# A nanobody against a peptidase M15A domain

We begin with a nanobody modelled against one end of its target, a peptidase M15A C-terminal domain-containing protein, where it covers a short helix and the neighbouring loops. Every structure here, and every verdict on binding, comes from computation rather than measurement.

The target: MYKYFTEEELVCRHCNEVGMNDQFMQKVDALRERLGFSFPVNSAYRCPEHPIEARKASPGAHASGRAIDIGVSHERAYRLVQGALEAGFTGIGISQKGPTRFIHIDDLEDSESRPRPHIWSY

The starting nanobody, numbered sequentially along its chain: QVQLVESGGGLVQAGGSLRLSCTASGRTDSIWNVAWFRQAPGKERDRVSAINLVRGYTWYHDSVKGRFTISRDNAKNTVYLQMNSLKPEDTAVYYCAARARGKFTGRGQYDYWGQGTQVTVSS

A model of the two together, with the target as the first chain:
Amino acid sequence: MYKYFTEEELVCRHCNEVGMNDQFMQKVDALRERLGFSFPVNSAYRCPEHPIEARKASPGAHASGRAIDIGVSHERAYRLVQGALEAGFTGIGISQKGPTRFIHIDDLEDSESRPRPHIWSY
Amino acid sequence: QVQLVESGGGLVQAGGSLRLSCTASGRTDSIWNVAWFRQAPGKERDRVSAINLVRGYTWYHDSVKGRFTISRDNAKNTVYLQMNSLKPEDTAVYYCAARARGKFTGRGQYDYWGQGTQVTVSS
Repeated sequence: MYKYFTEEELVCRHCNEVGMNDQFMQKVDALRERLGFSFPVNSAYRCPEHPIEARKASPGAHASGRAIDIGVSHERAYRLVQGALEAGFTGIGISQKGPTRFIHIDDLEDSESRPRPHIWSY
Repeated sequence: QVQLVESGGGLVQAGGSLRLSCTASGRTDSIWNVAWFRQAPGKERDRVSAINLVRGYTWYHDSVKGRFTISRDNAKNTVYLQMNSLKPEDTAVYYCAARARGKFTGRGQYDYWGQGTQVTVSS
């Protein structure tokens, strides 16, 4: 159970099923508590059949249940990146252009196909 | 504190159509996800389709894509399953199920279940 997140906002939008890693979500919940502002969930778990995941040769970050896209911008996006780095999240994706802005965070390990720690932009 | 009642089952010839209804009563504002399941004799219960009542997302099992459509009427607290181009293998008891807000029910688990309605597709 998480203080700031519901099952309904974390499920895969394709299959409507639960898949978030509990330890990962405990870290996200604690980060939300510490930062003190809303974390709108743009995307969380994606099942293997999700259109984005089904195209991949291997499961992406969201398919592991250890990634979340948080719909914040400007100052809140800046503070989220700072807080995520301090909390030990290893993947930071920046989408701060256009009308739909978010920050991706994940805690995945370094691998040949997915370097970590890593920051990227969309 | 939510009751689900299915209706609309029956006997239909292959190629025909049926519309199932799942009507919720009680604290209907406390559910966020409704799914249709089916169970044929000697088989496990399988999820056929689902709808997210908050965001509108829908899901379909591959065996029914393009033939079945899930929809809702919020004013009537009813979720529908329109079943077209029915096949003998669609014969099963169909159940509706719902997940409650504010619970962590878990993967594959549902908080409320209907009694089921029989669908029989003859060749």

In CDR1, Trp32 rests on the target's Glu7, Glu8 and Val11. CDR2 lies along the target's Arg13 to Cys15, while CDR3 reaches from Met1 to Val18, bringing arginines to the target's glutamates. All the substitutions we follow are in the nanobody.

## Step 1: Y57V, F104Y, G106D

Here is the binder carrying Y57V, F104Y and G106D, predicted to bind far worse than the start. No reliable pose emerges, so we reason from the old contacts. Valine cannot reproduce Tyr57's hydrogen bond to the target's Arg13, and Asp106 would bring negative charge near the target's Glu7.

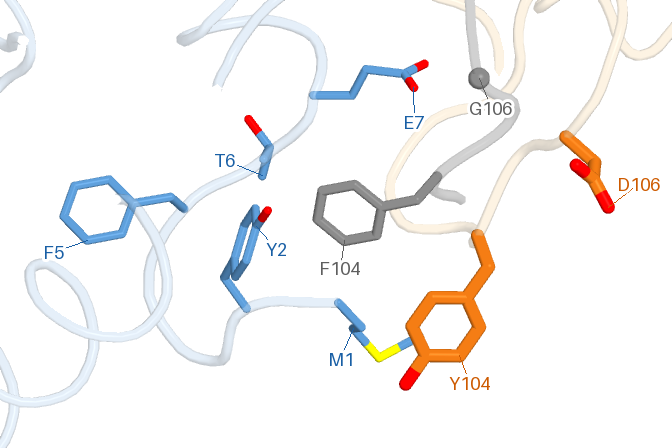
F104Y and G106D overlaid on the earlier pose near target Met1, Thr6 and Glu7, with old side chains gray, new ones orange and target residues blue. Each close-up shows one of several predicted models, with close polar atoms joined by dashes; the text goes by what most predictions agree on, which may be fewer bonds.

## Step 2: Y57F, R99N, G106R

Once Y57F, R99N and G106R are introduced, the predicted interaction weakens sharply. The placement is uncertain, but neutral asparagine cannot keep Arg99's salt bridge to the target's Glu17, and phenylalanine lacks Tyr57's hydrogen-bonding hydroxyl.

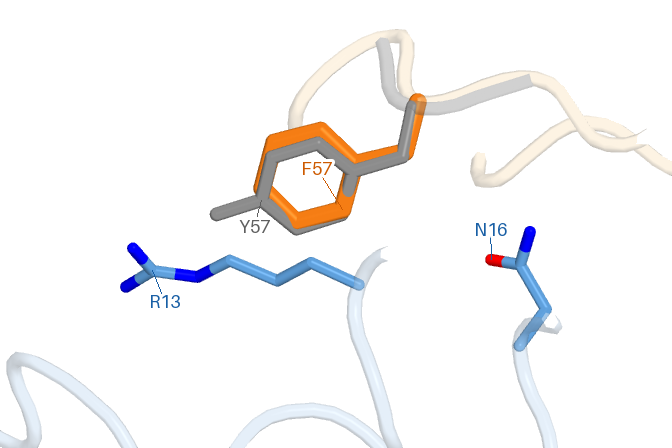
Y57F overlaid on the earlier pose, with target Arg13 and Asn16.

## Step 3: Y57S, R99S, G106A

With Y57S, R99S and G106A, modelled binding appears greatly diminished, and the complex is poorly defined. The short serines probably reach neither the target's Arg13 nor its Glu17.

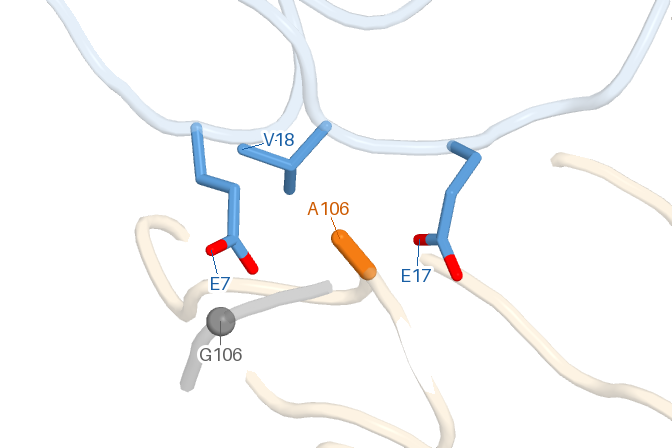
G106A overlaid on the earlier pose, near target Glu7, Glu17 and Val18.

## Step 4: N33S, R101K, G108N

N33S, R101K and G108N may render the binder less potent, according to the prediction, and they leave its position unsettled. Lysine keeps Arg101's charge but may pair differently with the target's Glu8. Asparagine could disturb Gly108's backbone hydrogen bond to the target's Glu17.

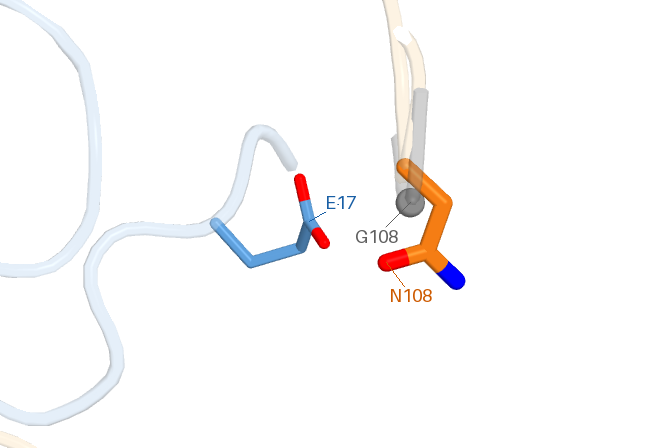
G108N beside target Glu17.

## Step 5: A50D, R55D, W59L

We compute A50D, R55D and W59L against the running best, and the outcome is strongly negative, with no trustworthy pose. Replacing Arg55 removes a like charge near the target's Arg13, which sounds helpful. But leucine gives up the broad ring that Trp59 lays on the target's His14 and Cys15, perhaps outweighing any benefit.

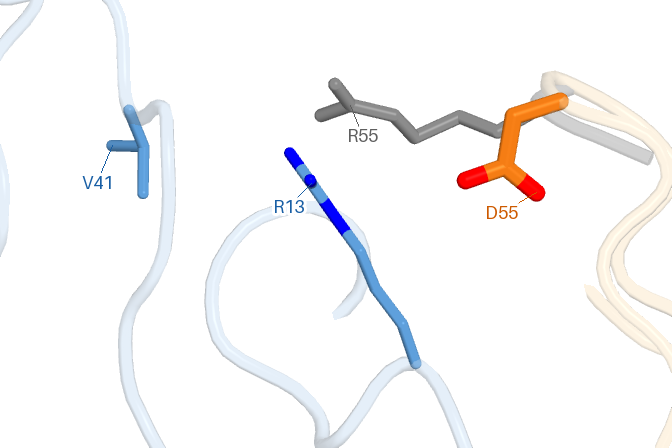
R55D overlaid on the earlier pose, with target Arg13 and Val41.

## Step 6: N33K, F104T, R107K

The binder carrying N33K, F104T and R107K is predicted to fall far short of the running best. Its docking is unclear. Threonine is probably too small to cover the target's Met1, Tyr2, Thr6 and Glu7 as Phe104 does, and lysine may lose Arg107's hydrogen bond to the target's Val18 backbone.

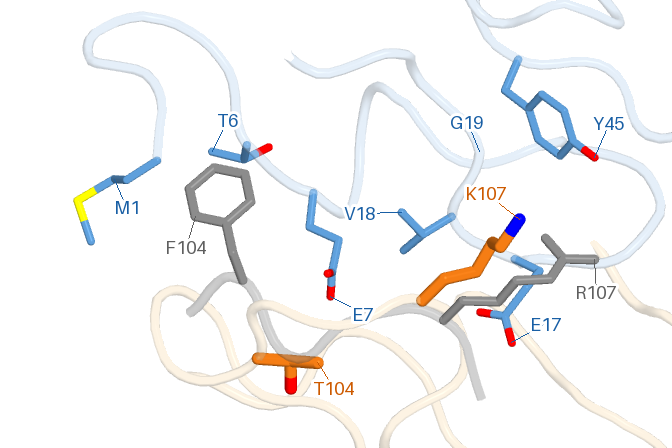
F104T and R107K overlaid on the earlier pose, near target Met1, Glu7, Glu17 and Val18.

## Step 7: N52H, V54T, G106T

Once N52H, V54T and G106T are in place, the predicted interaction strengthens greatly. Asn52 only grazed the target's Glu8 and Asn16, whereas His52 hydrogen-bonds to the Glu8 backbone and, through its own backbone, to Asn16. Thr54 makes no stable contact.

Thr106 gives up glycine's backbone bond to the target's Glu7, but neighbouring Thr105 gains packing and a hydrogen bond there. The added polar contacts plausibly explain the gain, though we cannot credit any single substitution. All three go forward in the new running best.

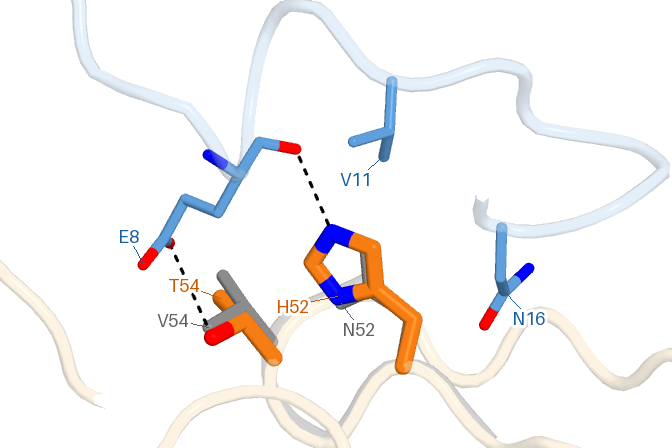
N52H and V54T with target Glu8, Val11 and Asn16.

## Step 8: R99A, G102V, T106F

In the presence of R99A, G102V and T106F, predicted binding appears much reduced, and no clear arrangement is found. Alanine removes the salt bridge to the target's Glu17, while the bulkier newcomers may crowd positions that previously just skimmed the target.

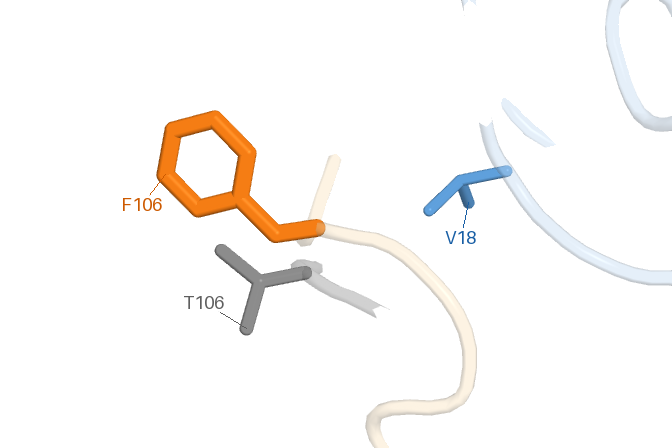
T106F overlaid on the earlier pose, beside target Val18.

## Step 9: W59E, R101K, F104L

W59E, R101K and F104L are expected to make the binder far less potent. We have no dependable pose, but two aromatic rings disappear together, likely costing packing on the target's His14 and Cys15 and around its Met1.

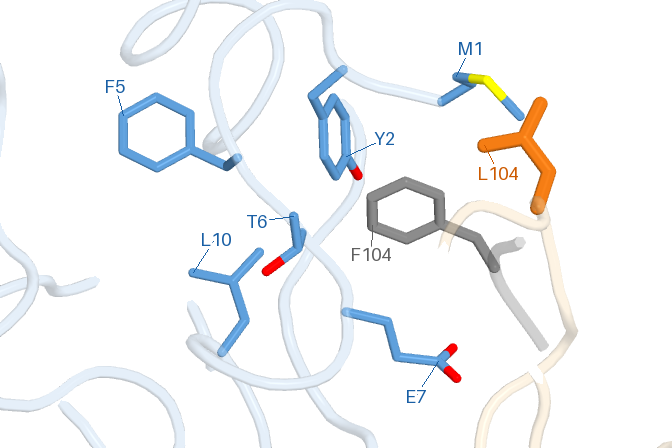
F104L overlaid on the earlier pose, near target Met1, Tyr2, Thr6 and Glu7.

## Step 10: W32F, I51L, R55G

Computed against the running best, W32F, I51L and R55G come out positive for binding. Phe32 covers the same target residues as tryptophan, and Leu51, like isoleucine, only brushes the target's Asn16. Gly55 removes the positive charge near the target's Arg13, while His52 and Arg101 gain packing on its Glu8.

Less repulsion and a closer fit may both contribute. We carry all three forward, in a model where Asn33 also hydrogen-bonds to the target's Asn16, and Thr54 to its Glu8.

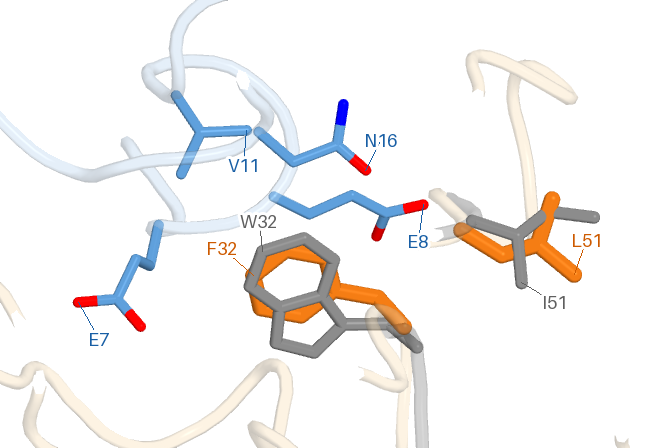
W32F and I51L with target Glu7, Glu8, Val11 and Asn16.

## Step 11: N33T, H52N, W59L

With N33T, H52N and W59L, the binder is predicted to badly underperform the running best, and its placement becomes doubtful. Reverting His52 probably sacrifices its hold on the target's Glu8, while Asn33's hydrogen bond and Trp59's packing are also at risk.

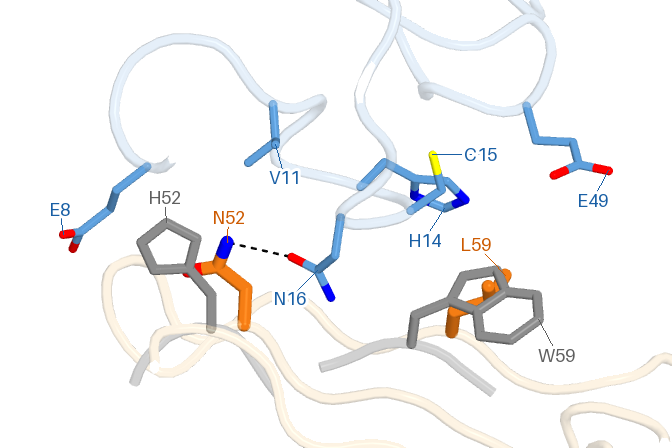
H52N and W59L with target Glu8, His14, Cys15 and Asn16.

## Step 12: F32I, T54S, G102S

Introduce F32I, T54S and G102S, and the modelled interaction weakens drastically, without a convincing pose. Branched isoleucine may fit the target's helix less well than Phe32's flat ring. Serine keeps Thr54's hydroxyl, and Gly102 had no lasting contact, so the contacts say little about those two.

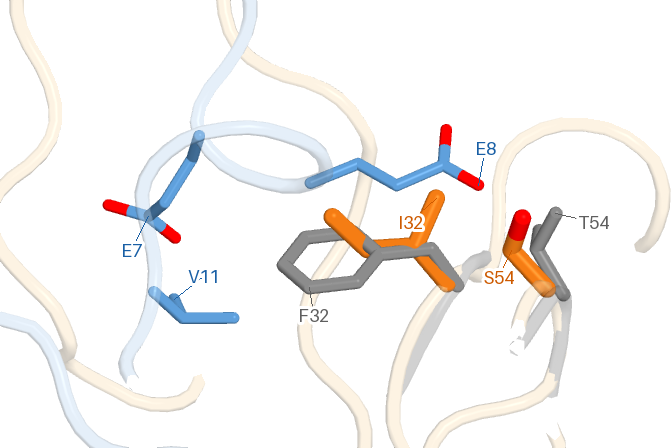
F32I and T54S overlaid on the earlier pose, near target Glu7, Glu8 and Val11.

## Step 13: H52K, R99M, F104Y

With H52K, R99M and F104Y present, computed binding appears severely diminished. The geometry is unresolved, but uncharged methionine cannot replace Arg99, which by now bridges the target's Glu7 and Glu17. Flexible lysine may also be a poor stand-in for His52's ring.

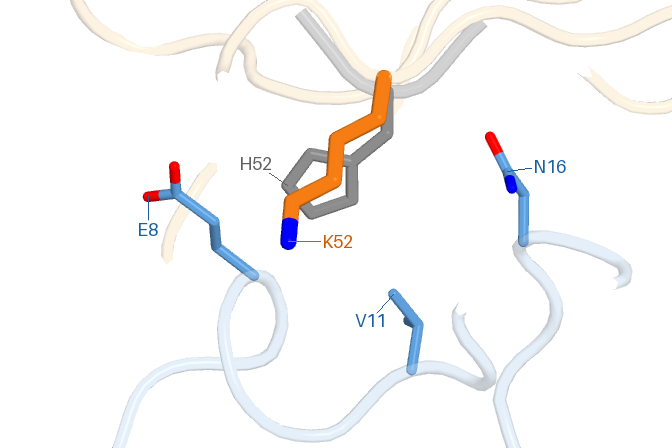
H52K overlaid on the earlier pose, with target Glu8, Val11 and Asn16.

## Step 14: T54E, R99V, G108L

T54E, R99V and G108L may leave the binder much less potent, the model suggests, offering no firm pose. Glu54 would face the target's Glu8 just as Arg99's charge is lost, a combination likely to suit this acidic surface poorly.

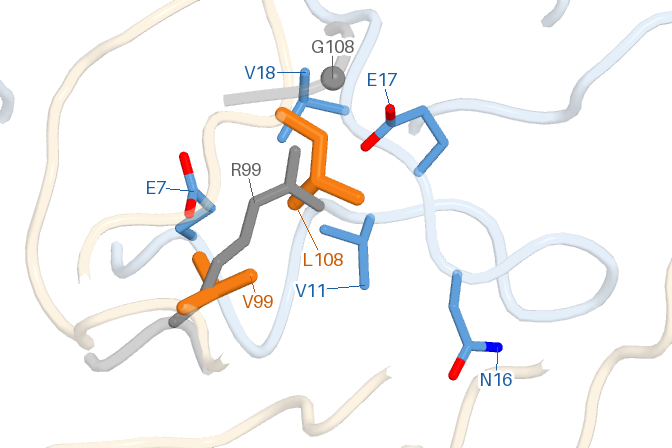
G108L and R99V overlaid on the earlier pose, near target Glu7, Asn16 and Glu17.

## Step 15: F32Y, N33S, L51I

For F32Y, N33S and L51I, the computed outcome is about level with the running best. Tyr32 adds a hydrogen bond to the target's Glu7 but stops packing on Val11. Ser33 loses the hydrogen bond to the target's Asn16, Ile51 remains peripheral, and Arg101 loses its packing on the target's Glu8. Gains and losses seem to cancel, and the running best stays.

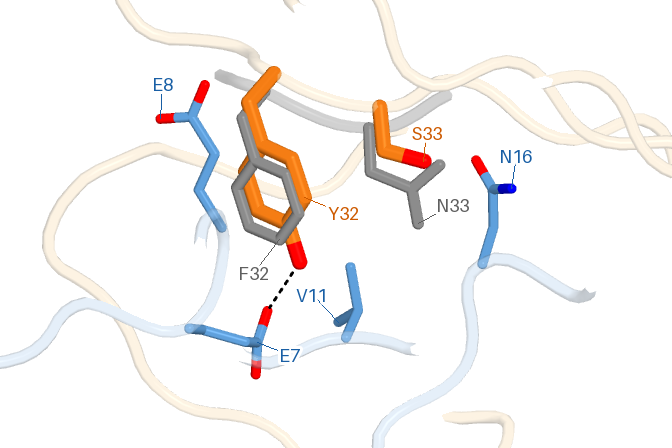
F32Y and N33S with target Glu7, Glu8, Val11 and Asn16.

## Step 16: R99N, G108S, Y110N

Here is the binder carrying R99N, G108S and Y110N, predicted to trail the running best by a wide margin. Its pose is unreliable. Tyr110 made only glancing contact, so Arg99's lost salt bridges and a disturbed Gly108 backbone are likelier causes.

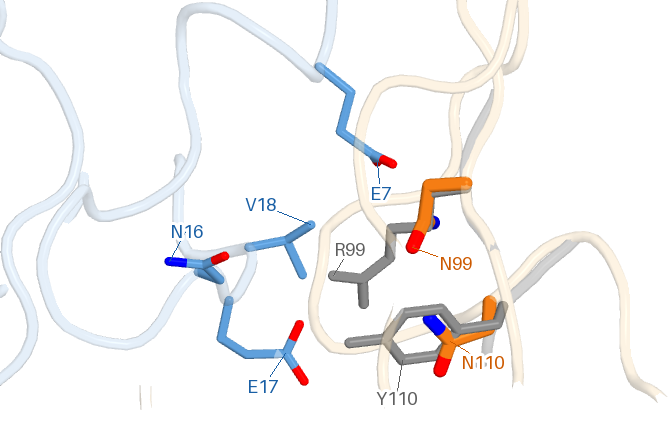
R99N and Y110N overlaid on the earlier pose, near target Glu7, Asn16 and Glu17.

## The resulting design

The overall best comes from step 10 and carries W32F, I51L, N52H, V54T, R55G and G106T. It is predicted to bind far better than the start, with a confidently modelled interface.

Its sequence: QVQLVESGGGLVQAGGSLRLSCTASGRTDSIFNVAWFRQAPGKERDRVSALHLTGGYTWYHDSVKGRFTISRDNAKNTVYLQMNSLKPEDTAVYYCAARARGKFTTRGQYDYWGQGTQVTVSS

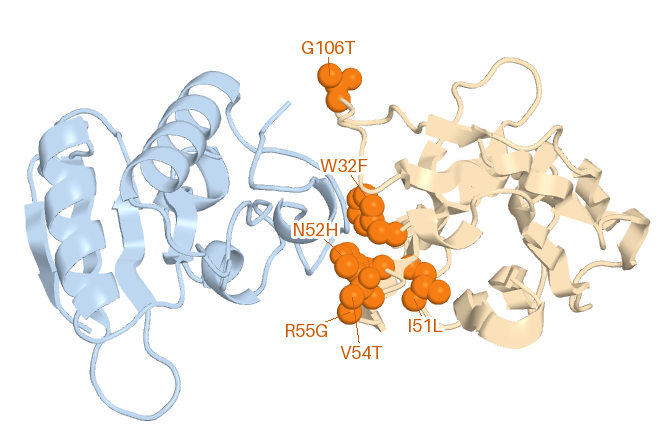
The whole final complex, target pale blue and binder pale orange, with side chains that differ from the start as orange spheres.

## What this target wants

Because substitutions always came in groups, these preferences are inferences. The predictions favor positive charge facing the target's glutamates: Arg99 bridging Glu7 and Glu17, Arg101 paired with Glu8, and Arg107 lying against Glu17.

They favor aromatic rings for packing: phenylalanine, or perhaps tyrosine, at 32 on the target's helix, Tyr57 on its Arg13, Trp59 on its His14 and Cys15, and Phe104 at its N-terminus. Hydrogen bonds complete the fit, with the binder's His52 and Thr54 meeting Glu8, Thr105 meeting Glu7, Arg47 meeting Cys15, and the Gly108 backbone meeting Glu17.

They argue against neutralizing Arg99, replacing the rings at 57, 59 and 104, or adding a side chain at 108. It also seems best to avoid like charges, whether acids near the target's glutamates or an arginine at 55 beside its Arg13.